# Designing a minibinder against a PepSY domain-containing protein

A leucine on a β-strand marks this site, with small hydrophobic residues and acidic glutamates nearby. The target is a PepSY domain-containing protein from a Gammaproteobacteria bacterium, and the binder is a helical miniprotein of 94 residues.

Target sequence: MVSPTWLLLPKLALAESDHDLARELKQAGDIMSLEKILEKAQQLHPGHVLEVELERKELRYIYEIETVDTRGNVWEMQFDAKTAELLNSNQEK

Starting binder: DRIRRLIDFYQRHPEEWARRMPTYLDEVAAAIIAEGGPDDPFAKSKIAQYRYYLDLLPDDSAEARRVLRHVLRRDPEVLELVLAQRRQLEAELQ

Here is the predicted structure of the unmutated complex.
Amino acid sequence: MVSPTWLLLPKLALAESDHDLARELKQAGDIMSLEKILEKAQQLHPGHVLEVELERKELRYIYEIETVDTRGNVWEMQFDAKTAELLNSNQEK
Amino acid sequence: DRIRRLIDFYQRHPEEWARRMPTYLDEVAAAIIAEGGPDDPFAKSKIAQYRYYLDLLPDDSAEARRVLRHVLRRDPEVLELVLAQRRQLEAELQ
């Protein structure tokens, strides 16, 4: 008997409720949509999305986006979630 | 190490992986959708992320190996999913 993979994903990862928080904040008009942020990230560093996080730092909400381009370079970007302003962009490695 | 052996396993079985990947992706997507809903942009992004990772597993380029190592080291949930899939494939190949 093989265990169902889907049962392990949400429990073992202790998945952060980022999507619930983002949905509540977006509906309240407090932050930009993830789709808008991803659109900006692709304009800056086209590629595949490796990671998306919404986190609170002090007095603001931050979208952290990680992408990889076609050459294998990994880029990390931080956006102000309310304004979509790029706050930081770094290449990994 | 274990990550290198895991990547090497999938690279030795590209036709087996290609045959099973659609079913595996369906299972992963269903789990993500059950958590976040099918229209949730975080769920959609996560599904696309896993599809990309799974497409890299049989890729033997140095770039693919570097990206896979980064992802597997950073994301324990991705590592667990890949390990679970390997166990399923090993059981079928015995």

The structures and binding outcomes here are computational estimates, and none has been measured. Each design adds substitutions to the template, the best binder so far. Substitutions always refer to the binder, and target residues are labelled as such.

Initially, the binder's third and fourth helices gather around that leucine, target L50, while binder P41 and F42 lie against target L34.

## E35P and R66Q

Binder E35 rests on target H19, and binder R66 hydrogen-bonds to the backbone of target G72. Predicted affinity is far lower, and no reliable binding arrangement emerges. Proline may disrupt the second helix, and glutamine may fall short of arginine's reach.

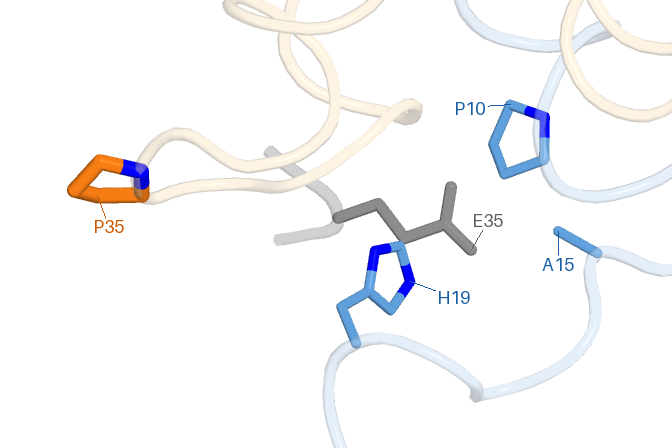
E35P overlaid on the template's pose near target P10, A15 and H19, with the old side chain gray, the new orange and the target blue. Each close-up shows one of several predicted models, with close polar atoms joined by dashes; some don't hold up in repeat predictions, and the text doesn't count them.

## P41L and S45V

Binder P41 sits against target L34 and E35, while S45 grazes target L34, L38, V49 and V52. The pair is predicted to destabilize the complex severely, leaving its geometry uncertain. This patch may lack room for larger side chains, hydrophobic though it is.

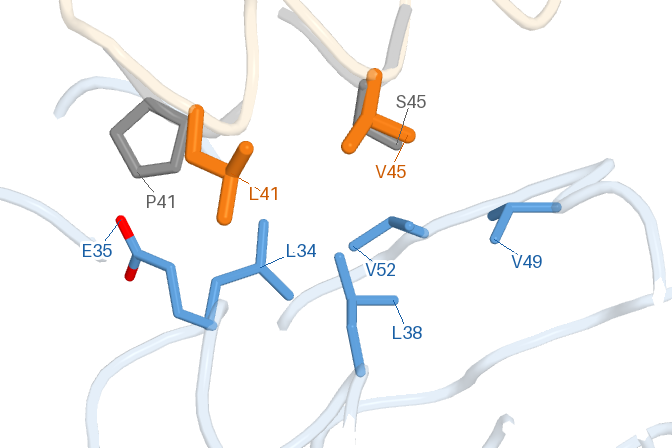
P41L and S45V beside target L34, E35, L38, V49 and V52.

## V28L and H70R

Binder V28 brushes target L9, and H70 both lies against and hydrogen-bonds to target E66. The design ranks much lower and has no dependable placement. Arginine complements glutamate's charge but may not reproduce the ring's fit; the larger leucine could also be responsible.

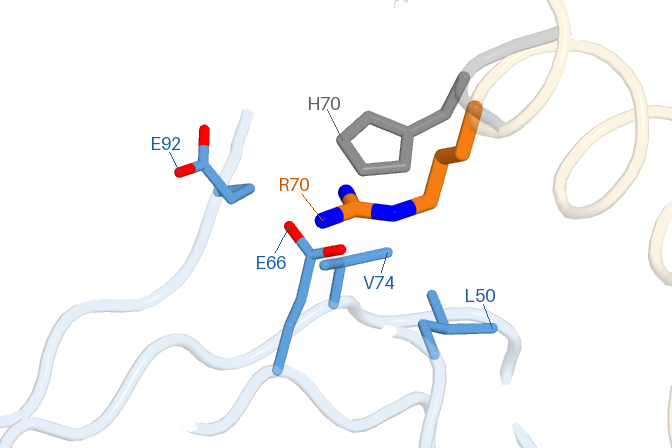
H70R overlaid on the template's pose near target L50, E66, V74 and E92.

## Y50F and R74L

Binder Y50 has no consistent partner, whereas R74 forms a salt bridge with target E66. These substitutions are predicted to diminish binding sharply, and the docking becomes uncertain. Leucine cannot pair with an acid, which is a plausible cause.

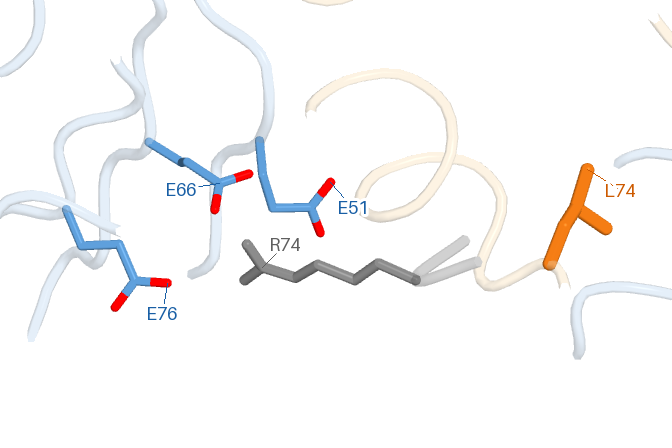
R74L overlaid on the template's pose near target E51, E66 and E76.

## I32Q and Y50L

Neither binder I32 nor Y50 touches the target consistently. The result is inferior by the score, without a trustworthy complex. The contacts offer no explanation, though these residues may support the binder's own fold.

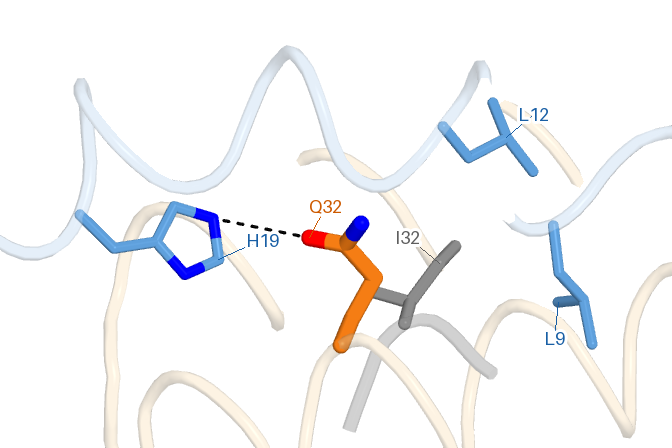
I32Q near target L9, L12 and H19.

## A31Q and I32F

Binder A31 contacts target L9, and I32 has no regular partner. Together, the substitutions are predicted to boost binding, and this design becomes the template.

Binder Q31 lies against target L12 and hydrogen-bonds to its backbone, while F32 covers target L12, A13 and L14. Binder E35 and E77 gain backbone hydrogen bonds to target L14 and A13, respectively. The pair appears to secure the target's N-terminal loop by covering its greasy side chains and satisfying its polar backbone.

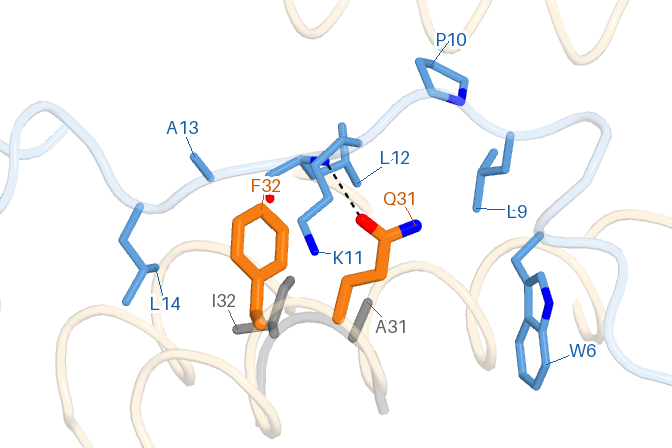
A31Q and I32F with target W6 and L9 through L14.

## Q31R and S45K

Binder Q31 holds target L12, and S45 skims the patch around target L34 and V49. Predicted affinity falls steeply, and no clear arrangement is found. Lysine may bury a charge among hydrophobic residues, while arginine may lose glutamine's backbone bond.

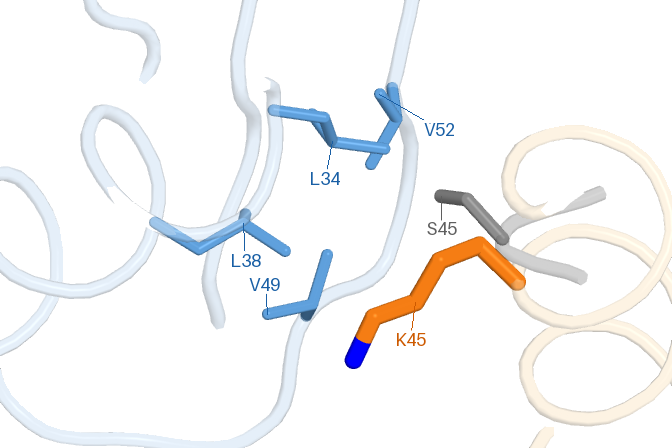
S45K beside target L34, L38, V49 and V52.

## E27A and Q49E

Binder E27 leans on target W6 and L9, and Q49 on target V49 and L50. The design ranks about level, so the template stays. Binder A27 keeps the L9 contact, and E49 adds target E51 to its neighbours, while E77 loses its bond to target A13. Both substitutions seem tolerable, although opposing effects could cancel.

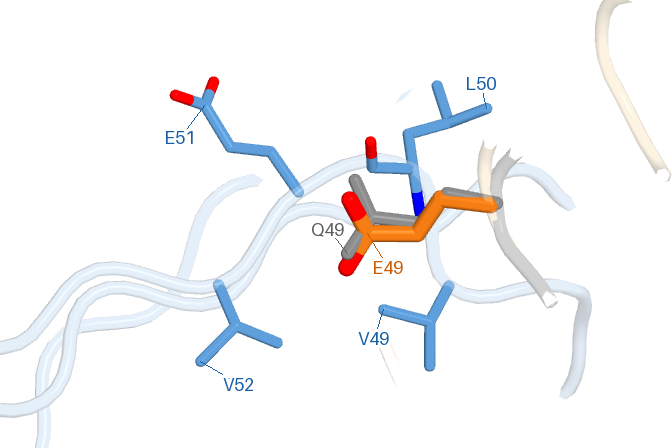
Q49E beside target V49, L50, E51 and V52.

## E35Y and V67F

Binder E35 contacts target A13 and L14, bonding to the latter's backbone; V67 grazes target L50, V68 and G72. This design is far inferior by the score, with no credible docking. Either aromatic ring could crowd its site.

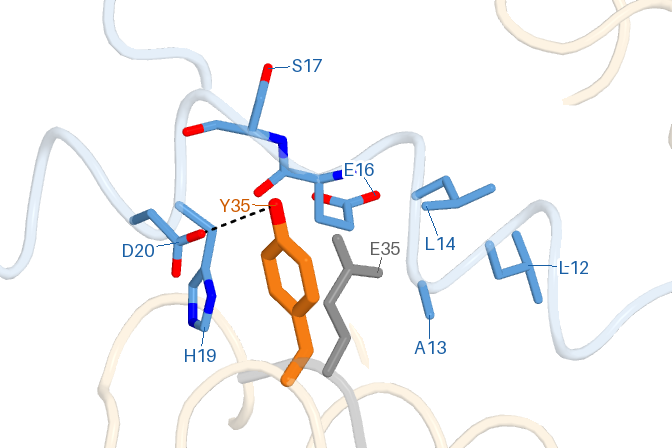
E35Y near target L12, A13, L14, E16, S17, H19 and D20.

## E35Q and P41G

Binder E35 holds the loop at target A13 and L14, and P41 meets target L34 and E35. The substitutions are predicted to destabilize the complex greatly, and its arrangement is unresolved. Glycine gives up proline's contact surface and rigidity, perhaps loosening the start of the third helix.

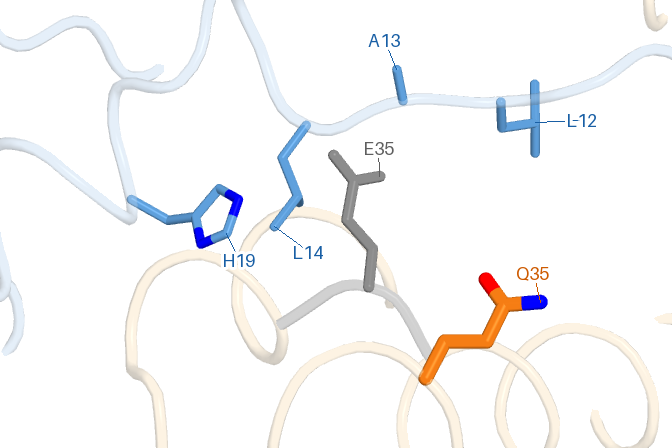
E35Q overlaid on the template's pose near target L12, A13, L14 and H19.

## E35Q and E63Q

Binder E35 again starts beside target A13 and L14, while E63 lies against target R71 and G72. Predicted affinity is higher, and both glutamines enter the template.

Binder Q35 keeps touching target A13 and hydrogen-bonds to target D20. Q63 retains its neighbours and adds a backbone bond to target T70. Unlike carboxylates, amides can donate hydrogen bonds and avoid repelling acids, which may explain the gain. With E35Q accepted here, P41G looks the likelier culprit in the preceding design.

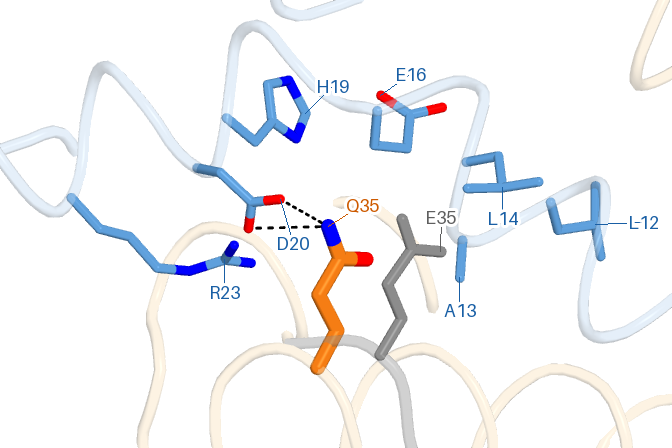
E35Q among target L12, A13, L14, E16, H19, D20 and R23.

## A43V and V67I

Binder A43 only brushes target R23, and V67 does the same at target L50 and V68. Predicted binding is essentially unchanged, and the template is kept. Binder V43 reaches target L14 and I67 settles against target V68, but F42 loses target R23 and Y63. The gains and losses may balance.

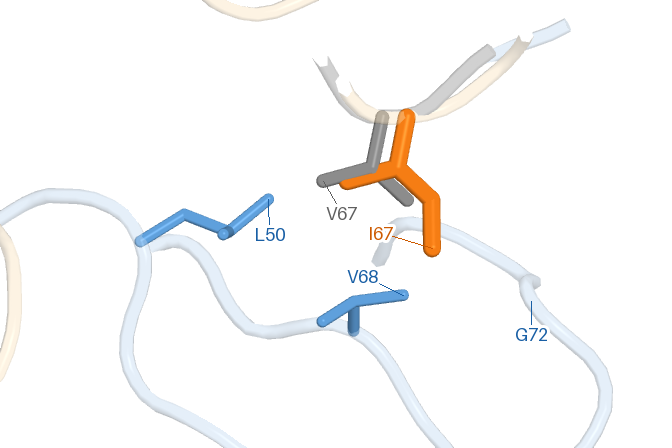
V67I beside target L50, V68 and G72.

## E27A, V67I, R74K and V78A

Binder E27 contacts target L9, V67 grazes target L50 and V68, R74 now pairs with target E92, and V78 has no steady partner. The combination is predicted to stabilize the complex, and all four are carried forward.

Binder K74 forms salt bridges with target E51 and E66, and I67 rests on target V68. A27 barely reaches the target, and A78 has no regular contact. Along the loop, binder Y24 gains target L7, F32 regains L14, and Q35 bonds to the L12 backbone. Lysine's placement between two acids is an attractive explanation, but no design isolates it.

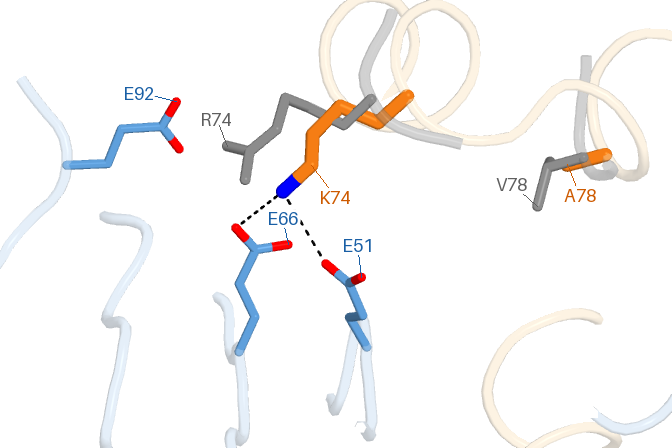
R74K and V78A with target E51, E66 and E92.

## Q35E and Y52P

Binder Q35 bonds to the backbone of target L12 and L14, while Y52 covers target H48, L50 and V68. The design ranks far lower and cannot be placed reliably. Earlier templates tolerated E35, so suspicion falls mainly on proline, which removes a broad ring and can break the helix.

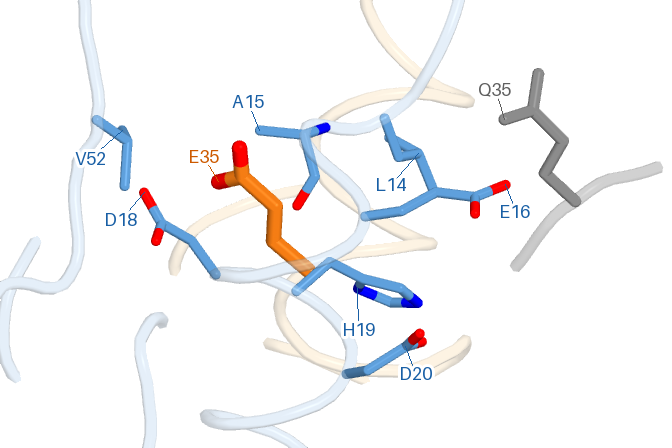
Q35E overlaid on the template's pose near target L14, A15, E16, D18, H19, D20 and V52.

## D40L and E77M

Binder D40 skims target L14; E77 lies against target L12 and bonds to the A13 backbone. The pair is predicted to diminish binding greatly.

The binder shifts, with L40 grazing target H19 and M77 touching target L12 and A15. Binder Q31 loses its backbone bonds to target P10 and L12, and Y24 loses target L7. Methionine cannot replace glutamate's hydrogen bond, and the grip on the loop seems to suffer, though D40L may contribute.

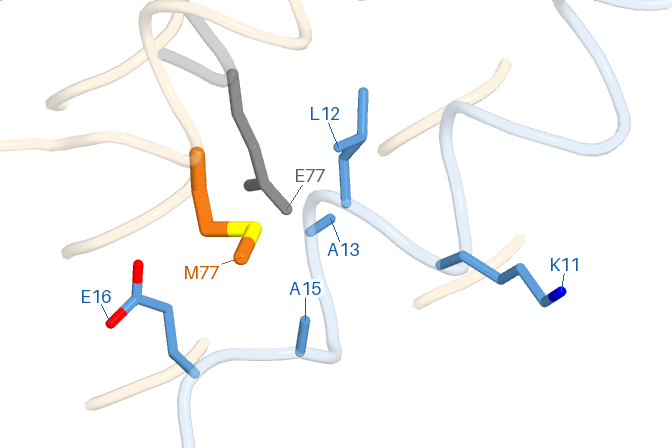
E77M beside target K11, L12, A13, A15 and E16.

## D40Y, K44R, Y52F and I67S

Binder D40 brushes target L14, K44 has no steady partner, Y52 covers target H48, L50 and V68, and I67 also meets V68. Predicted affinity is much lower, with no convincing complex. Serine sacrifices hydrophobic contact, but any of the four could be responsible.

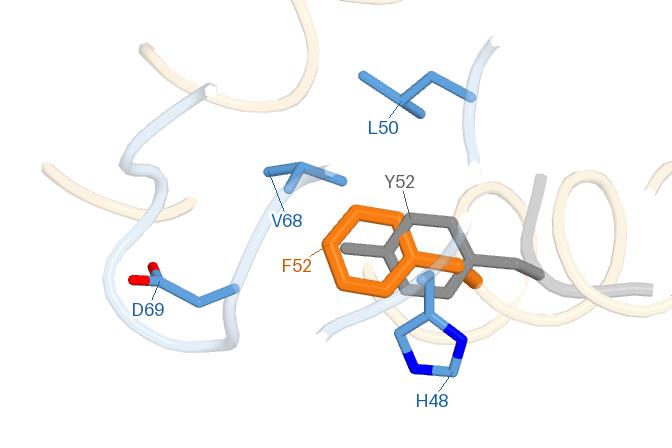
Y52F beside target H48, L50, V68 and D69.

## F32E, D40W, F42M and Q63L

Binder F32 covers target L12 and L14, D40 grazes L14, and F42 nestles among target H19, A22, L34 and Y63. Binder Q63 bonds to target T70. The design is greatly inferior by the score, and its placement is uncertain. It removes two interface rings and a hydrogen-bonding amide, so several losses probably combine.

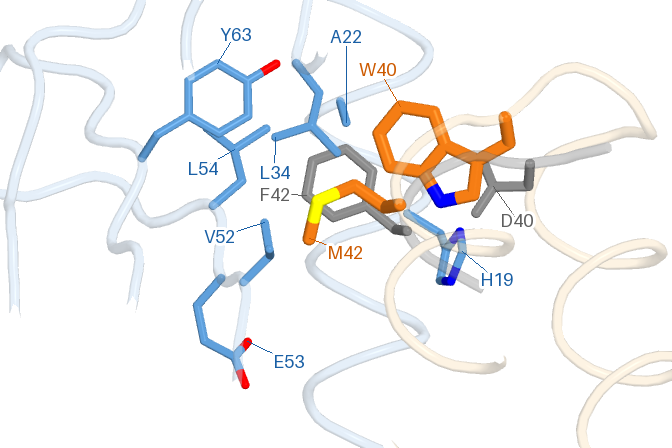
F42M and D40W with target H19, A22, L34, V52, E53, L54 and Y63.

## E16D and T23E

Binder E16 has no regular target contact, and T23 just reaches target L7. The design ranks about the same and is not adopted. Binder D16 remains unengaged and E23 still only brushes target L7, as expected of peripheral positions.

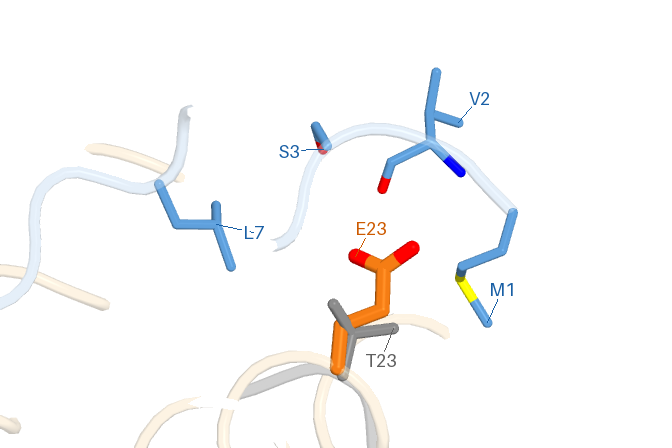
T23E near target M1, V2, S3 and L7.

## Q31A and F32L

Binder Q31 bonds to the backbone of target P10 and L12, and F32 covers target L12 and L14. The substitutions are predicted to destabilize the complex strongly.

Binder A31 falls back on target L9, and L32 merely grazes target E16. Binder Y24 loses target L7, and Q35 loses both backbone bonds. This supports the inference that Q31 and F32 together organize the loop, without separating their contributions.

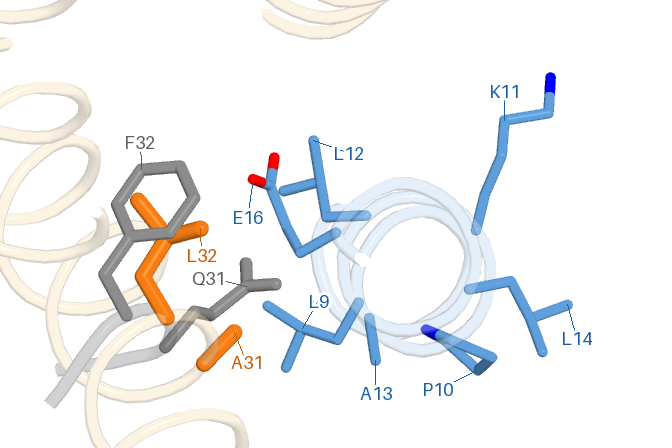
Q31A and F32L with target L9 through L14 and E16.

## What this target wants from a binder

The best design carries E27A, A31Q, I32F, E35Q, E63Q, V67I, R74K and V78A. It ranks far higher than the starting binder, and its interface is predicted with confidence.

Final binder: DRIRRLIDFYQRHPEEWARRMPTYLDAVAAQFIAQGGPDDPFAKSKIAQYRYYLDLLPDDSAQARRILRHVLRKDPEALELVLAQRRQLEAELQ

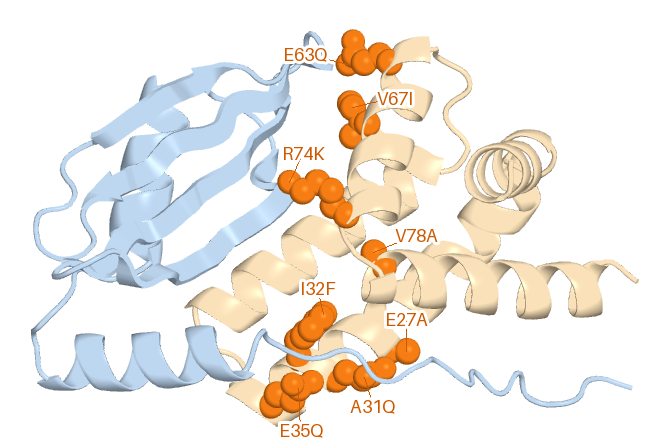
The final complex, with the target pale blue, the binder pale orange and side chains that differ from the start as orange spheres.

Along the target's N-terminal loop, the predictions favor hydrophobic cover combined with backbone hydrogen bonds. Binder F32 and L81, helped by Y24, cover the leucines, while Q31, Q35 and E77 bond to the backbone.

Around target L34, they favor keeping binder P41, aromatic F42 and small S45. Over target L50 and V68, they favor Y52, Y53 and medium-sized aliphatic residues at binder positions 67 and 71. Binder Q63 and R66 supply backbone bonds at target T70 and G72, while H70 and a positive side chain at position 74 meet the acidic patch around target E66.

The predictions disfavor proline within the binder's helices, bulky hydrophobic residues at position 40, larger side chains at 45, and hydrophobic replacements for the polar residues at 74 and 77. Because every design combines substitutions, these preferences are inferences from groups of changes.